# Shaping a helical minibinder against a BTB domain-containing protein

A surface that mixes exposed aromatic rings with charged groups poses a chemical problem: a binder must cover the hydrophobic area without cutting the neighbouring charges off from water or a polar partner. The target, a BTB domain-containing protein from Gigasporaceae, presents such a surface, largely on helices, to a minibinder of 63 residues. All structures here are computed, and each effect on binding reflects a model's assessment of the interface rather than a measurement.

Target sequence: MSTKSLPPIQPIPDLQSSSTISNNCHKSNNIPDNYALHYLRSVGHEHFNNKETATVELQLEGFPNDPFYIHREYLVIQSTYFRDLFQNLKQSDLVIIEVPSPETFSDVLEWLYTGNSDKFYDSMTEYNWHEIWENVEFLGLGIEAKTVCMAFYQEVIDV

Starting binder: LRALSRAEREELYGELLREMIEEVRRVRAATGSPEAVERVIERYGPRFRELRDRIRAINRAAQ

Co-folded model of the target and the binder:
Amino acid sequence: MSTKSLPPIQPIPDLQSSSTISNNCHKSNNIPDNYALHYLRSVGHEHFNNKETATVELQLEGFPNDPFYIHREYLVIQSTYFRDLFQNLKQSDLVIIEVPSPETFSDVLEWLYTGNSDKFYDSMTEYNWHEIWENVEFLGLGIEAKTVCMAFYQEVIDV
Amino acid sequence: LRALSRAEREELYGELLREMIEEVRRVRAATGSPEAVERVIERYGPRFRELRDRIRAINRAAQ
């Protein structure tokens, strides 16, 4: 916390379009580089929903007046849904999607930016855990997010 | 036909989630491999999607 300013998000070439793509042959899903994800999350709380630095406006269907301001890098590195989506929408500045639980989407999105699993866990309740799980599954998030959800279920629901 | 209540939906998801968690525990104990655990979780994805779709169909039919 001693550093007072952080630079804007610099593009990380996670989608290596060069001739080195052969490194992805051993596995069908491109597991994110932990180094790149660590860097993104180190500045994520400053960029989460920050209209000044975001490059895409994301709207949930049915909620056009409550947009999210997002950065492709945070989403494609962690979500197979967004990886596929942005592969097909490379030039779009506005994206509209439908998710299983619009009401809990913001909590999942914030976690993608920060990796703050304690805050993500604390956003879950007896009444919304299955909706959060549906969003996690729909977005194709990895074991890290699912482990937080499983911990909540085991500690709060399945007692 | 009637719609599934929130409690009934939670129970169905809980049963499937408990099944997956038990399998994750067994695979982690047997292999110690994070990649093997990930494959278990990925195998359950279609089952969660099918459950969601079935619940939605039941609820639509009850309208």
């Amino acid at each position: 916390m001693s550093t007072k300013s952080l630079p804007p998000i610099q593009p990380i070439p996670d989608l290596q379009s060069s001739s080195t793509i052969s490194n992805n042959c051993h596995k069908s899903n491109n597991i994110p580089d932990n180094y790149a994800l660590h860097y993104l999350r180190s500045v994520g709380h400053e960029h989460f929903n920050n209209k000044e630095t975001a490059t895409v406006e994301l709207q949930l269907e049915g909620f056009p007046n409550d947009p999210f301001y997002i950065h492709r890098e945070y989403l494609v590195i962690q979500s197979t849904y967004f990886r596929d989506l942005f592969q097909n929408l490379k030039q779009s500045d506005l994206v509209i999607i439908e998710v299983p639980s619009p009401e809990t989407f913001s909590d999942v999105l914030e976690w993608l930016y920060t990796g703050n699993s304690d805050k993500f866990y604390d956003s879950m309740t007896e009444y919304n855990w299955h909706e959060i799980w549906e969003n996690v599954e729909f977005l194709g998030l990895g074991i890290e997010a699912k482990t937080v959800c499983m911990a909540f279920y085991q500690e709060v629901i399945d007692v | 036909l009637r719609a599934l209540s929130r409690a009934e939906r939670e129970e169905l998801y809980g049963e499937l989630l408990r099944e997956m968690i038990e399998e994750v525990r067994r695979v982690r104990a047997a292999t110690g491999s994070p990649e093997a655990v990930e494959r278990v979780i990925e195998r359950y994805g279609p089952r969660f999607r099918e459950l969601r779709d079935r619940i939605r169909a039941i609820n639509r039919a009850a309208q």

Initially, the binder's first helix sets Y13 against target H130 and E134, and lays L17, M20 and I21 across a patch formed by target W129, W133, M150 and Y153. The second helix contributes I41 and F48. Below, residues numbered up to 63 are the binder's and higher numbers are the target's. Each design is made from, and compared with, the best so far, called the parent.

1. With M20W and E42D, predicted affinity is lower. M20 lay against target W133 and M150, whereas E42 had no lasting contact. The variant cannot be placed reliably, so crowding by the larger tryptophan is only a conjecture.

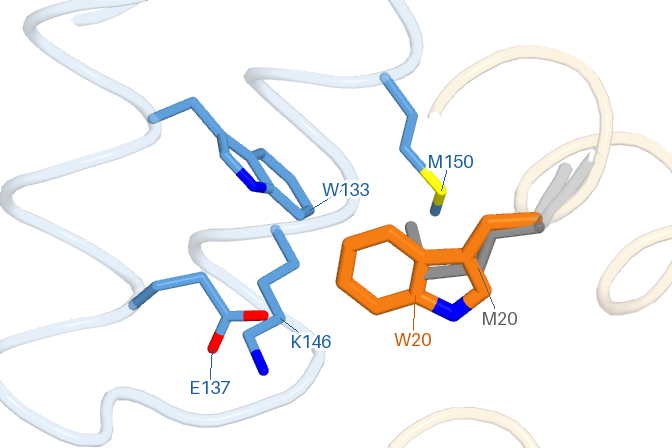
M20W overlaid on the parent's pose, with the old side chain gray, the new one orange, and target W133, E137, K146 and M150 blue. Only one of the repeated predictions is pictured each time, with dashes for its possible hydrogen bonds; the text counts only contacts that most of the models share.

2. Pairing I21L with V37I is predicted to diminish binding. I21 rested on M150, Y153 and Q154, and V37 grazed I143. Both swaps preserve hydrophobicity, which suggests that shape matters, but no dependable pose shows how.

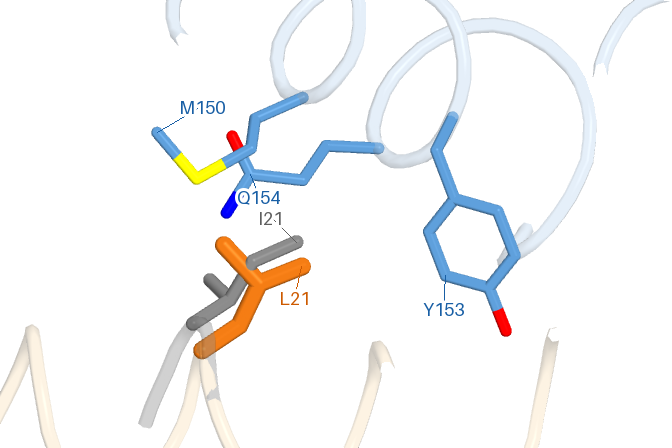
I21L beside target M150, Y153 and Q154.

3. The predicted effect of E10F with Y13Q is negative. Both original residues touched H130, and Y13 hydrogen-bonded to E134. Removing the tyrosine ring or adding bulk at position 10 could be responsible; the new geometry is uncertain.

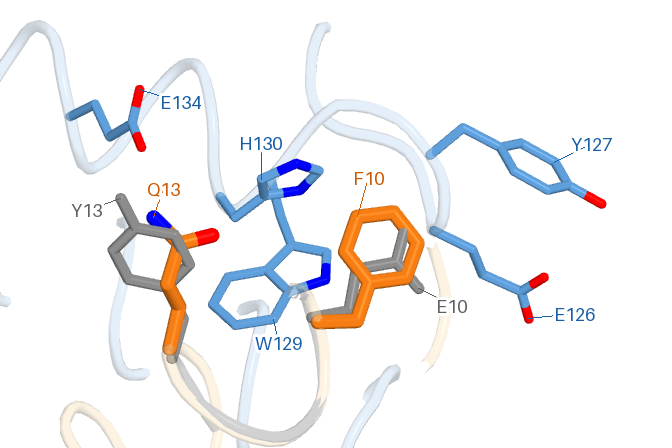
E10F and Y13Q overlaid on the parent's pose, near target W129, H130 and E134.

4. G45D and R52Y bring a large predicted gain. On the second helix, G45 scarcely reached E137, and R52 only brushed P100 and F138. Now D45 forms a salt bridge with K146, despite the nearby negative charge of E137, and Y52 rests against P100 and E134. E10 also gains a hydrogen bond to W129. Either swap may anchor the helix, and both pass into the new parent.

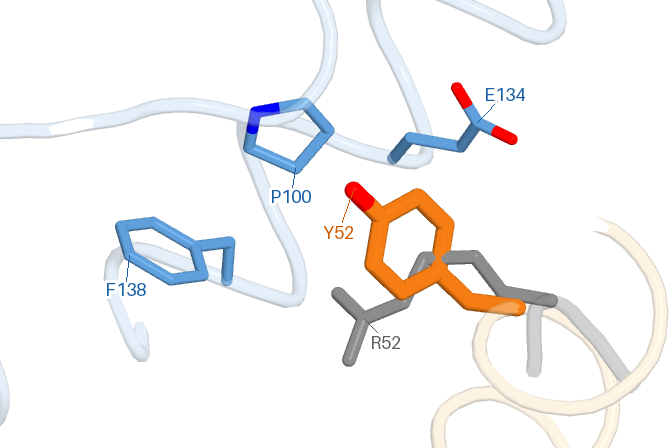
R52Y with target P100, E134 and F138.

5. The combination of I41L and F48Q is computed to be strongly unfavorable. I41 contacted I143, K146 and M150, while F48 covered W133 and E137. No reliable pose remains. Glutamine is plausibly a poor substitute for a ring beside tryptophan, although I41L may share the blame.

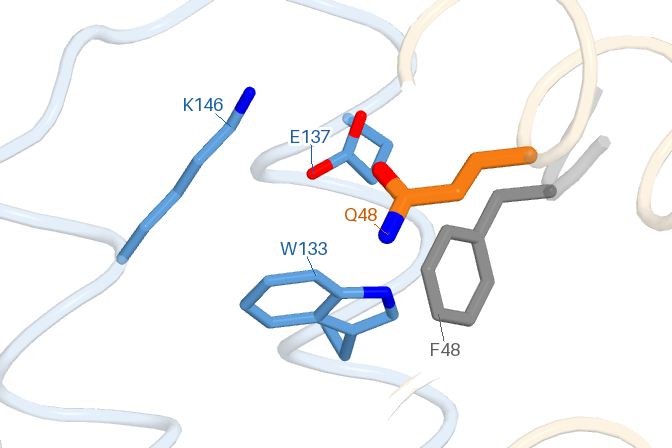
F48Q near target W133, E137 and K146.

6. L17D alone gives a large predicted loss. Leucine sat among the rings of W129, W133 and Y153, and with aspartate the binder's placement becomes uncertain. The likely cost is stripping water from a carboxylate with no positive partner.

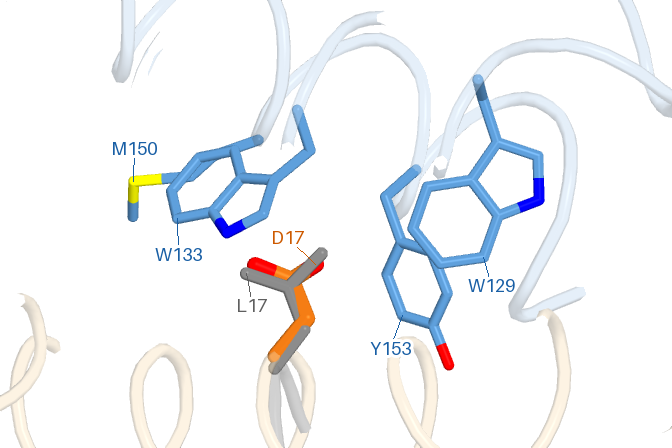
L17D overlaid on the parent's pose, among target W129, W133, M150 and Y153.

7. L17F is predicted to boost binding. Phenylalanine keeps leucine's aromatic neighbours and also reaches M150, probably filling the hydrophobic hollow more fully. Although the R18 salt bridge to D158 and the I21 contact with M150 disappear, this design becomes the parent.

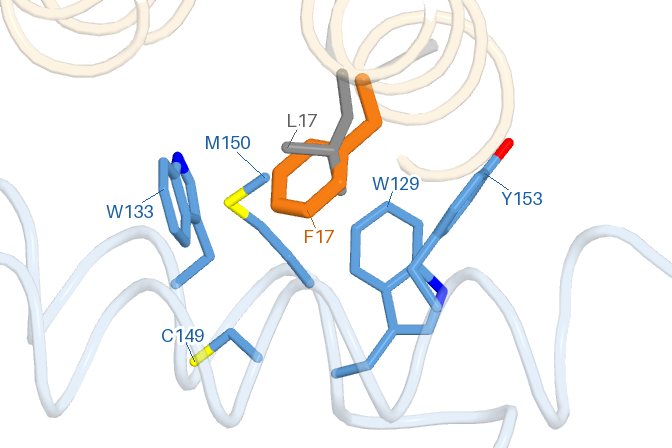
L17F among target W129, W133, C149, M150 and Y153.

8. With R18F, predicted affinity is much lower. Arginine lay along Y153 and D158 and hydrogen-bonded to Y153. Phenylalanine, which cannot donate that bond, retains only D158. The pose also shifts, separating Y13 from W129 and Y52 from E134, so the cost may be spread across both helices.

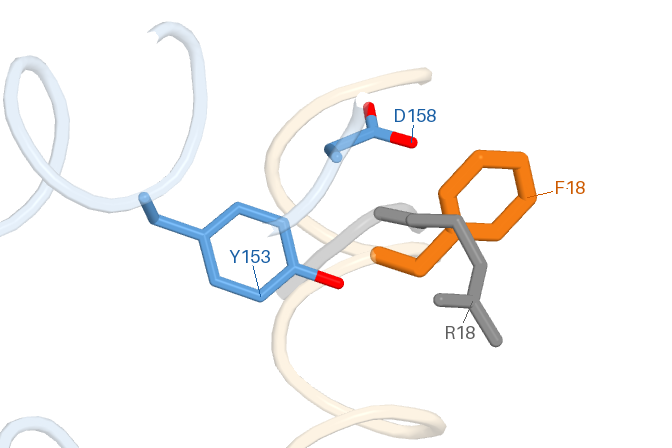
R18F beside target Y153 and D158.

9. Y52W together with R56I has a strongly negative predicted effect. Tryptophan keeps the tyrosine's contact with P100 but loses E134, while position 56 has no stable partner before or after. R18 also leaves Y153 and D158. The larger ring may fit poorly, and new salt bridges elsewhere apparently fail to compensate.

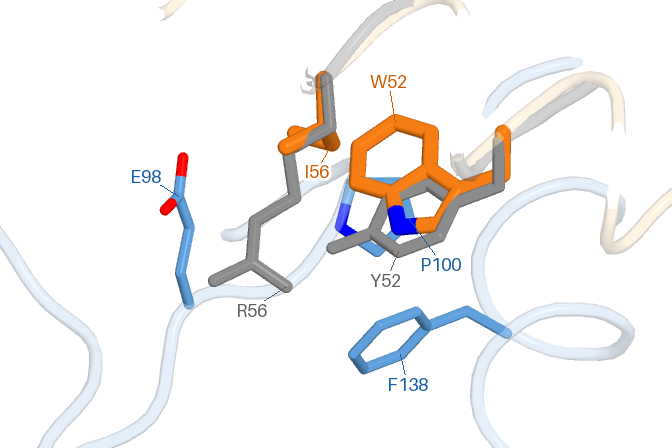
Y52W and R56I near target E98, P100 and F138, with the parent overlaid on the new pose.

10. R18A is computed to be highly unfavorable. Alanine hardly reaches Y153 and gives up both the hydrogen bond and the D158 contact. Taken with R18F, this suggests that the position needs length and polarity together.

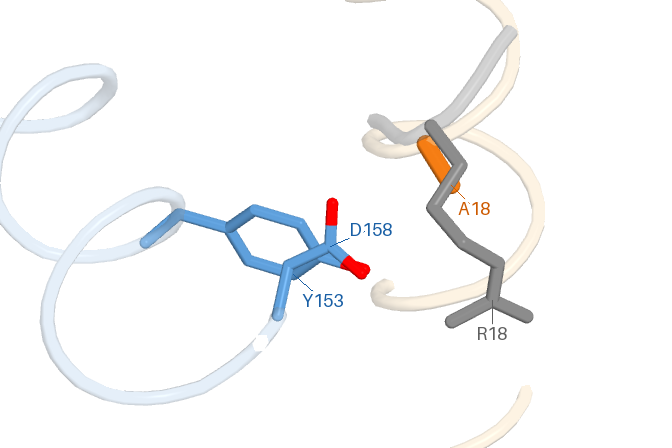
R18A with target Y153 and D158.

11. Combining G14D with F17L produces a large predicted loss. G14 hydrogen-bonded to Y153 through its backbone, and D14 bonds to both H130 and Y153. However, leucine gives up M150, and E10 and Y13 lose W129. The reversion undoes an earlier gain, and a side chain at position 14 may also hinder the helix's close approach.

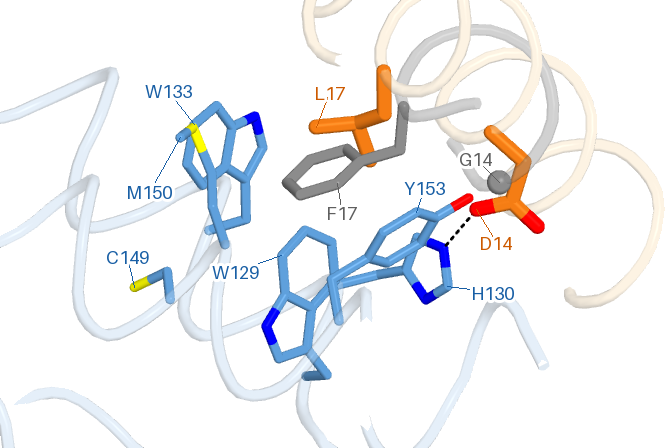
G14D and F17L amid target W129, H130, W133, M150 and Y153.

12. Y13F and F17A are predicted to diminish binding sharply. F13 preserves the ring contacts but lacks the hydroxyl that bonded to E134. A17 retains only W133, leaving W129, M150 and Y153. An emptied hollow is a likely cause, though its cost cannot be separated from that of the missing bond.

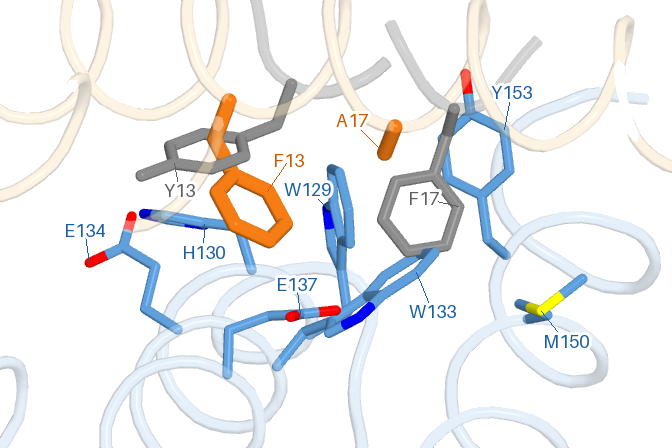
Y13F and F17A facing target W129, W133, E134, M150 and Y153.

13. For E10R with Y52E, predicted affinity is far lower. R10 stays against W129 and H130 and reaches Y127, but loses the hydrogen bond to W129. E52 merely skims P100, where tyrosine covered P100 and E134. Trading a ring for a carboxylate beside an acidic surface may be especially costly.

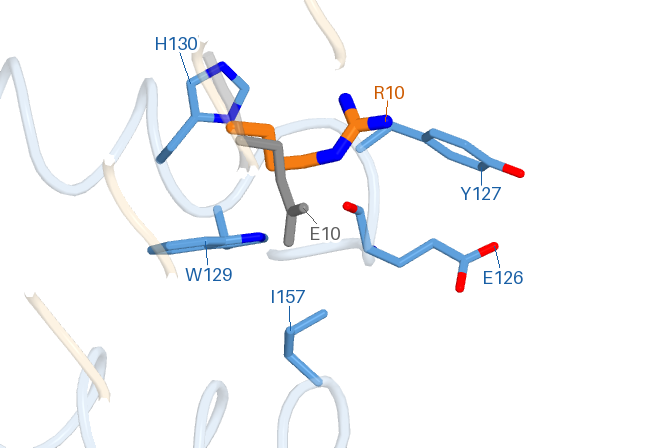
E10R near target Y127, W129 and H130.

14. The predicted effect of Y13L plus I21V is strongly negative. L13 touches only E134, without a hydrogen bond, and abandons W129, H130 and W133. V21 keeps Y153 but loses Q154, and the G14 backbone bond to Y153 disappears. These smaller side chains appear to cover too little of the site.

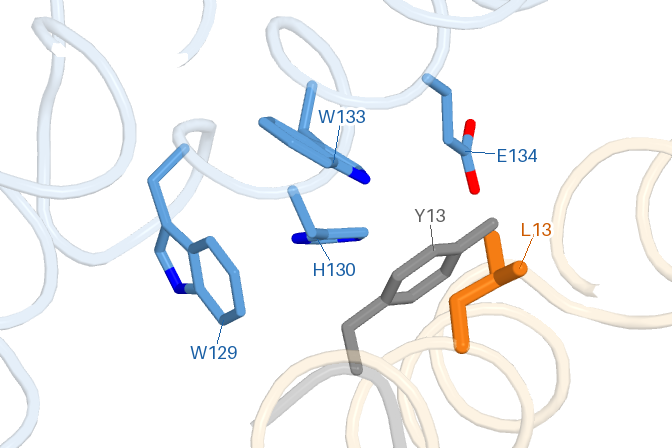
Y13L beside target W129, H130, W133 and E134.

15. Y13H and Y52I lead to a large predicted loss. Histidine preserves the hydrogen bond to E134 but not the contacts with W129, H130 and W133. I52 leaves P100 and lies against E134 and E137. Keeping the E134 bond seems insufficient when the broad tyrosine surfaces are gone.

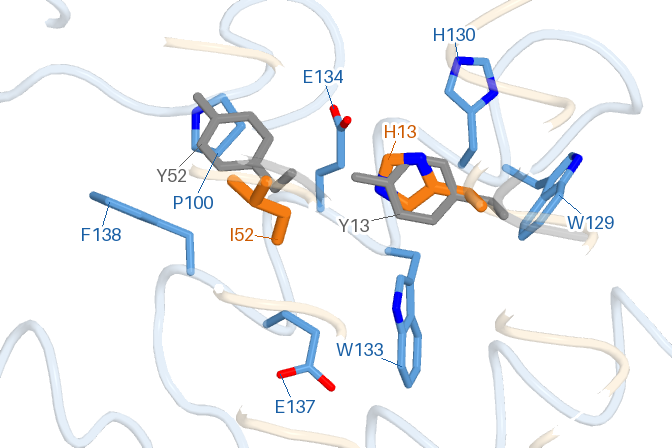
Y13H and Y52I with target P100, W129, H130, W133, E134 and E137.

16. The single swap E10L is computed to be very unfavorable. Glutamate contacted H130 and hydrogen-bonded to W129, whereas leucine meets V148 in a different binding pose. A bulky hydrophobe may suit this position poorly, but the local contacts do not explain the rearrangement.

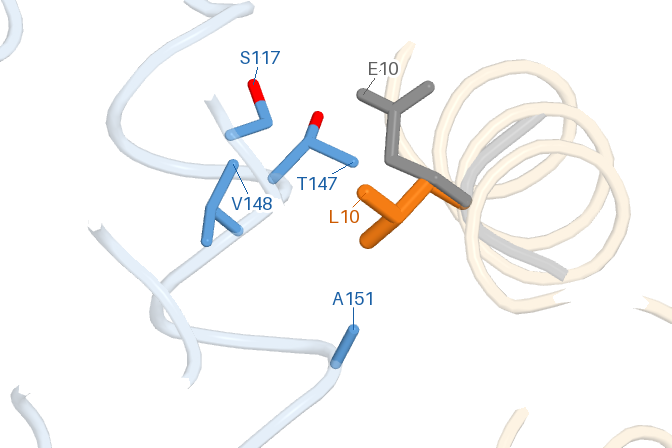
E10L near target S117, T147, V148 and A151, with the parent overlaid on the new pose.

17. I21N is predicted to diminish binding greatly. Isoleucine leaned on Y153 and Q154; asparagine leaves Y153 and hydrogen-bonds to Q154 and D158. Meanwhile R18 loses its bond to Y153, and M20 loses W133. The new polar contacts probably cannot repay the lost hydrophobic burial.

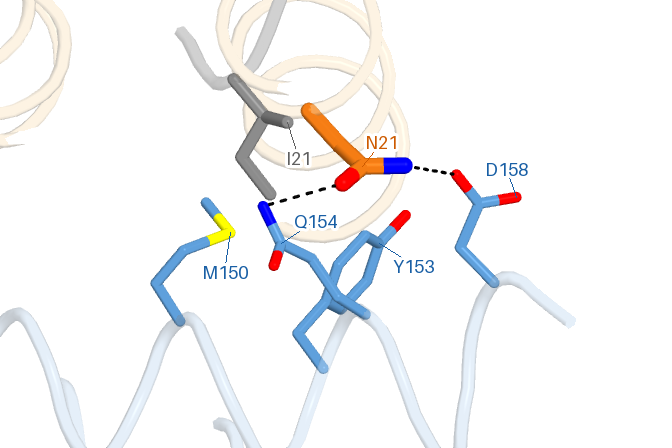
I21N among target M150, Y153, Q154 and D158.

18. With E10A and I41F, predicted affinity is higher. Alanine keeps H130 but releases W129, so that hydrogen bond is dispensable in this context. F41 adds K146 to isoleucine's contacts with I143 and M150. Nearby, V37 meets I143, and I21 and V24 replace F17 and M20 against M150. Better coverage of this patch may explain the gain, although neither swap is isolated. Both are kept.

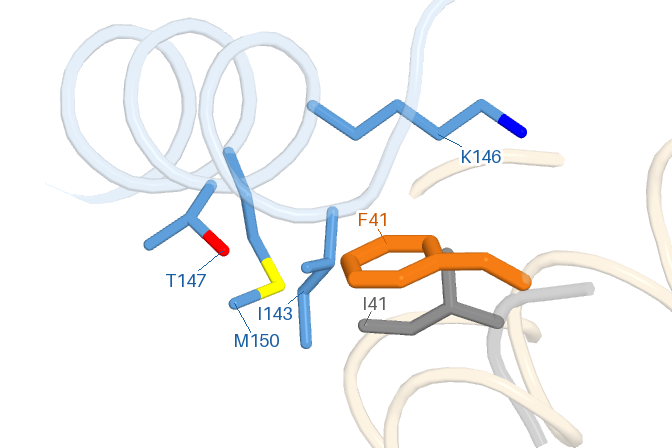
I41F against target I143, K146, T147 and M150.

Design 18 is the best overall. It carries E10A, L17F, I41F, G45D and R52Y, its interface is confidently modelled, and its predicted affinity is far higher than that of the start.

Final binder: LRALSRAERAELYGELFREMIEEVRRVRAATGSPEAVERVFERYDPRFRELYDRIRAINRAAQ

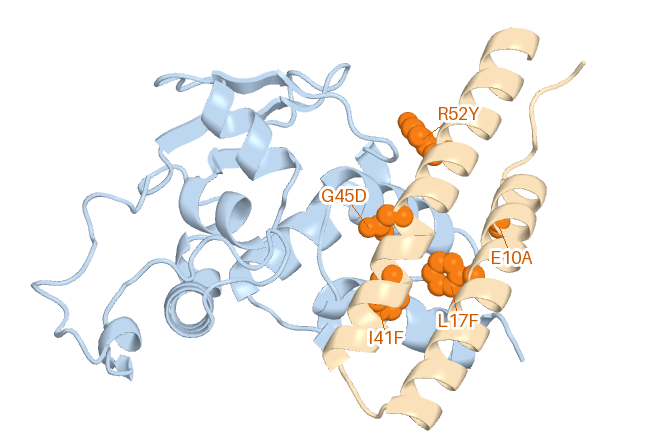
The final complex, with the target pale blue, the binder pale orange and side chains that differ from the start as orange spheres.

The predictions favor a hydrophobic, largely aromatic centre with polar groups at its rim. On the binder's first helix, this means phenylalanine at 17 among target W129, W133 and Y153, tyrosine at 13 to combine ring contacts with a bond to E134, and isoleucine at 21. Arginine at 18 and the backbone of G14 supply hydrogen bonds to Y153. On the second helix, the favored set is F41 over I143 and M150, F48 against W133, Y52 against P100 and E134, and D45 paired with K146. The preferences at 17, 18 and 21 rest on single swaps, while the others are inferred from pairs. The predictions argue against a negative charge at 17, a bulky hydrophobe at 10, replacing R18 with a nonpolar residue, shrinking the aromatic side chains, and trading hydrophobic contact for extra hydrogen bonds.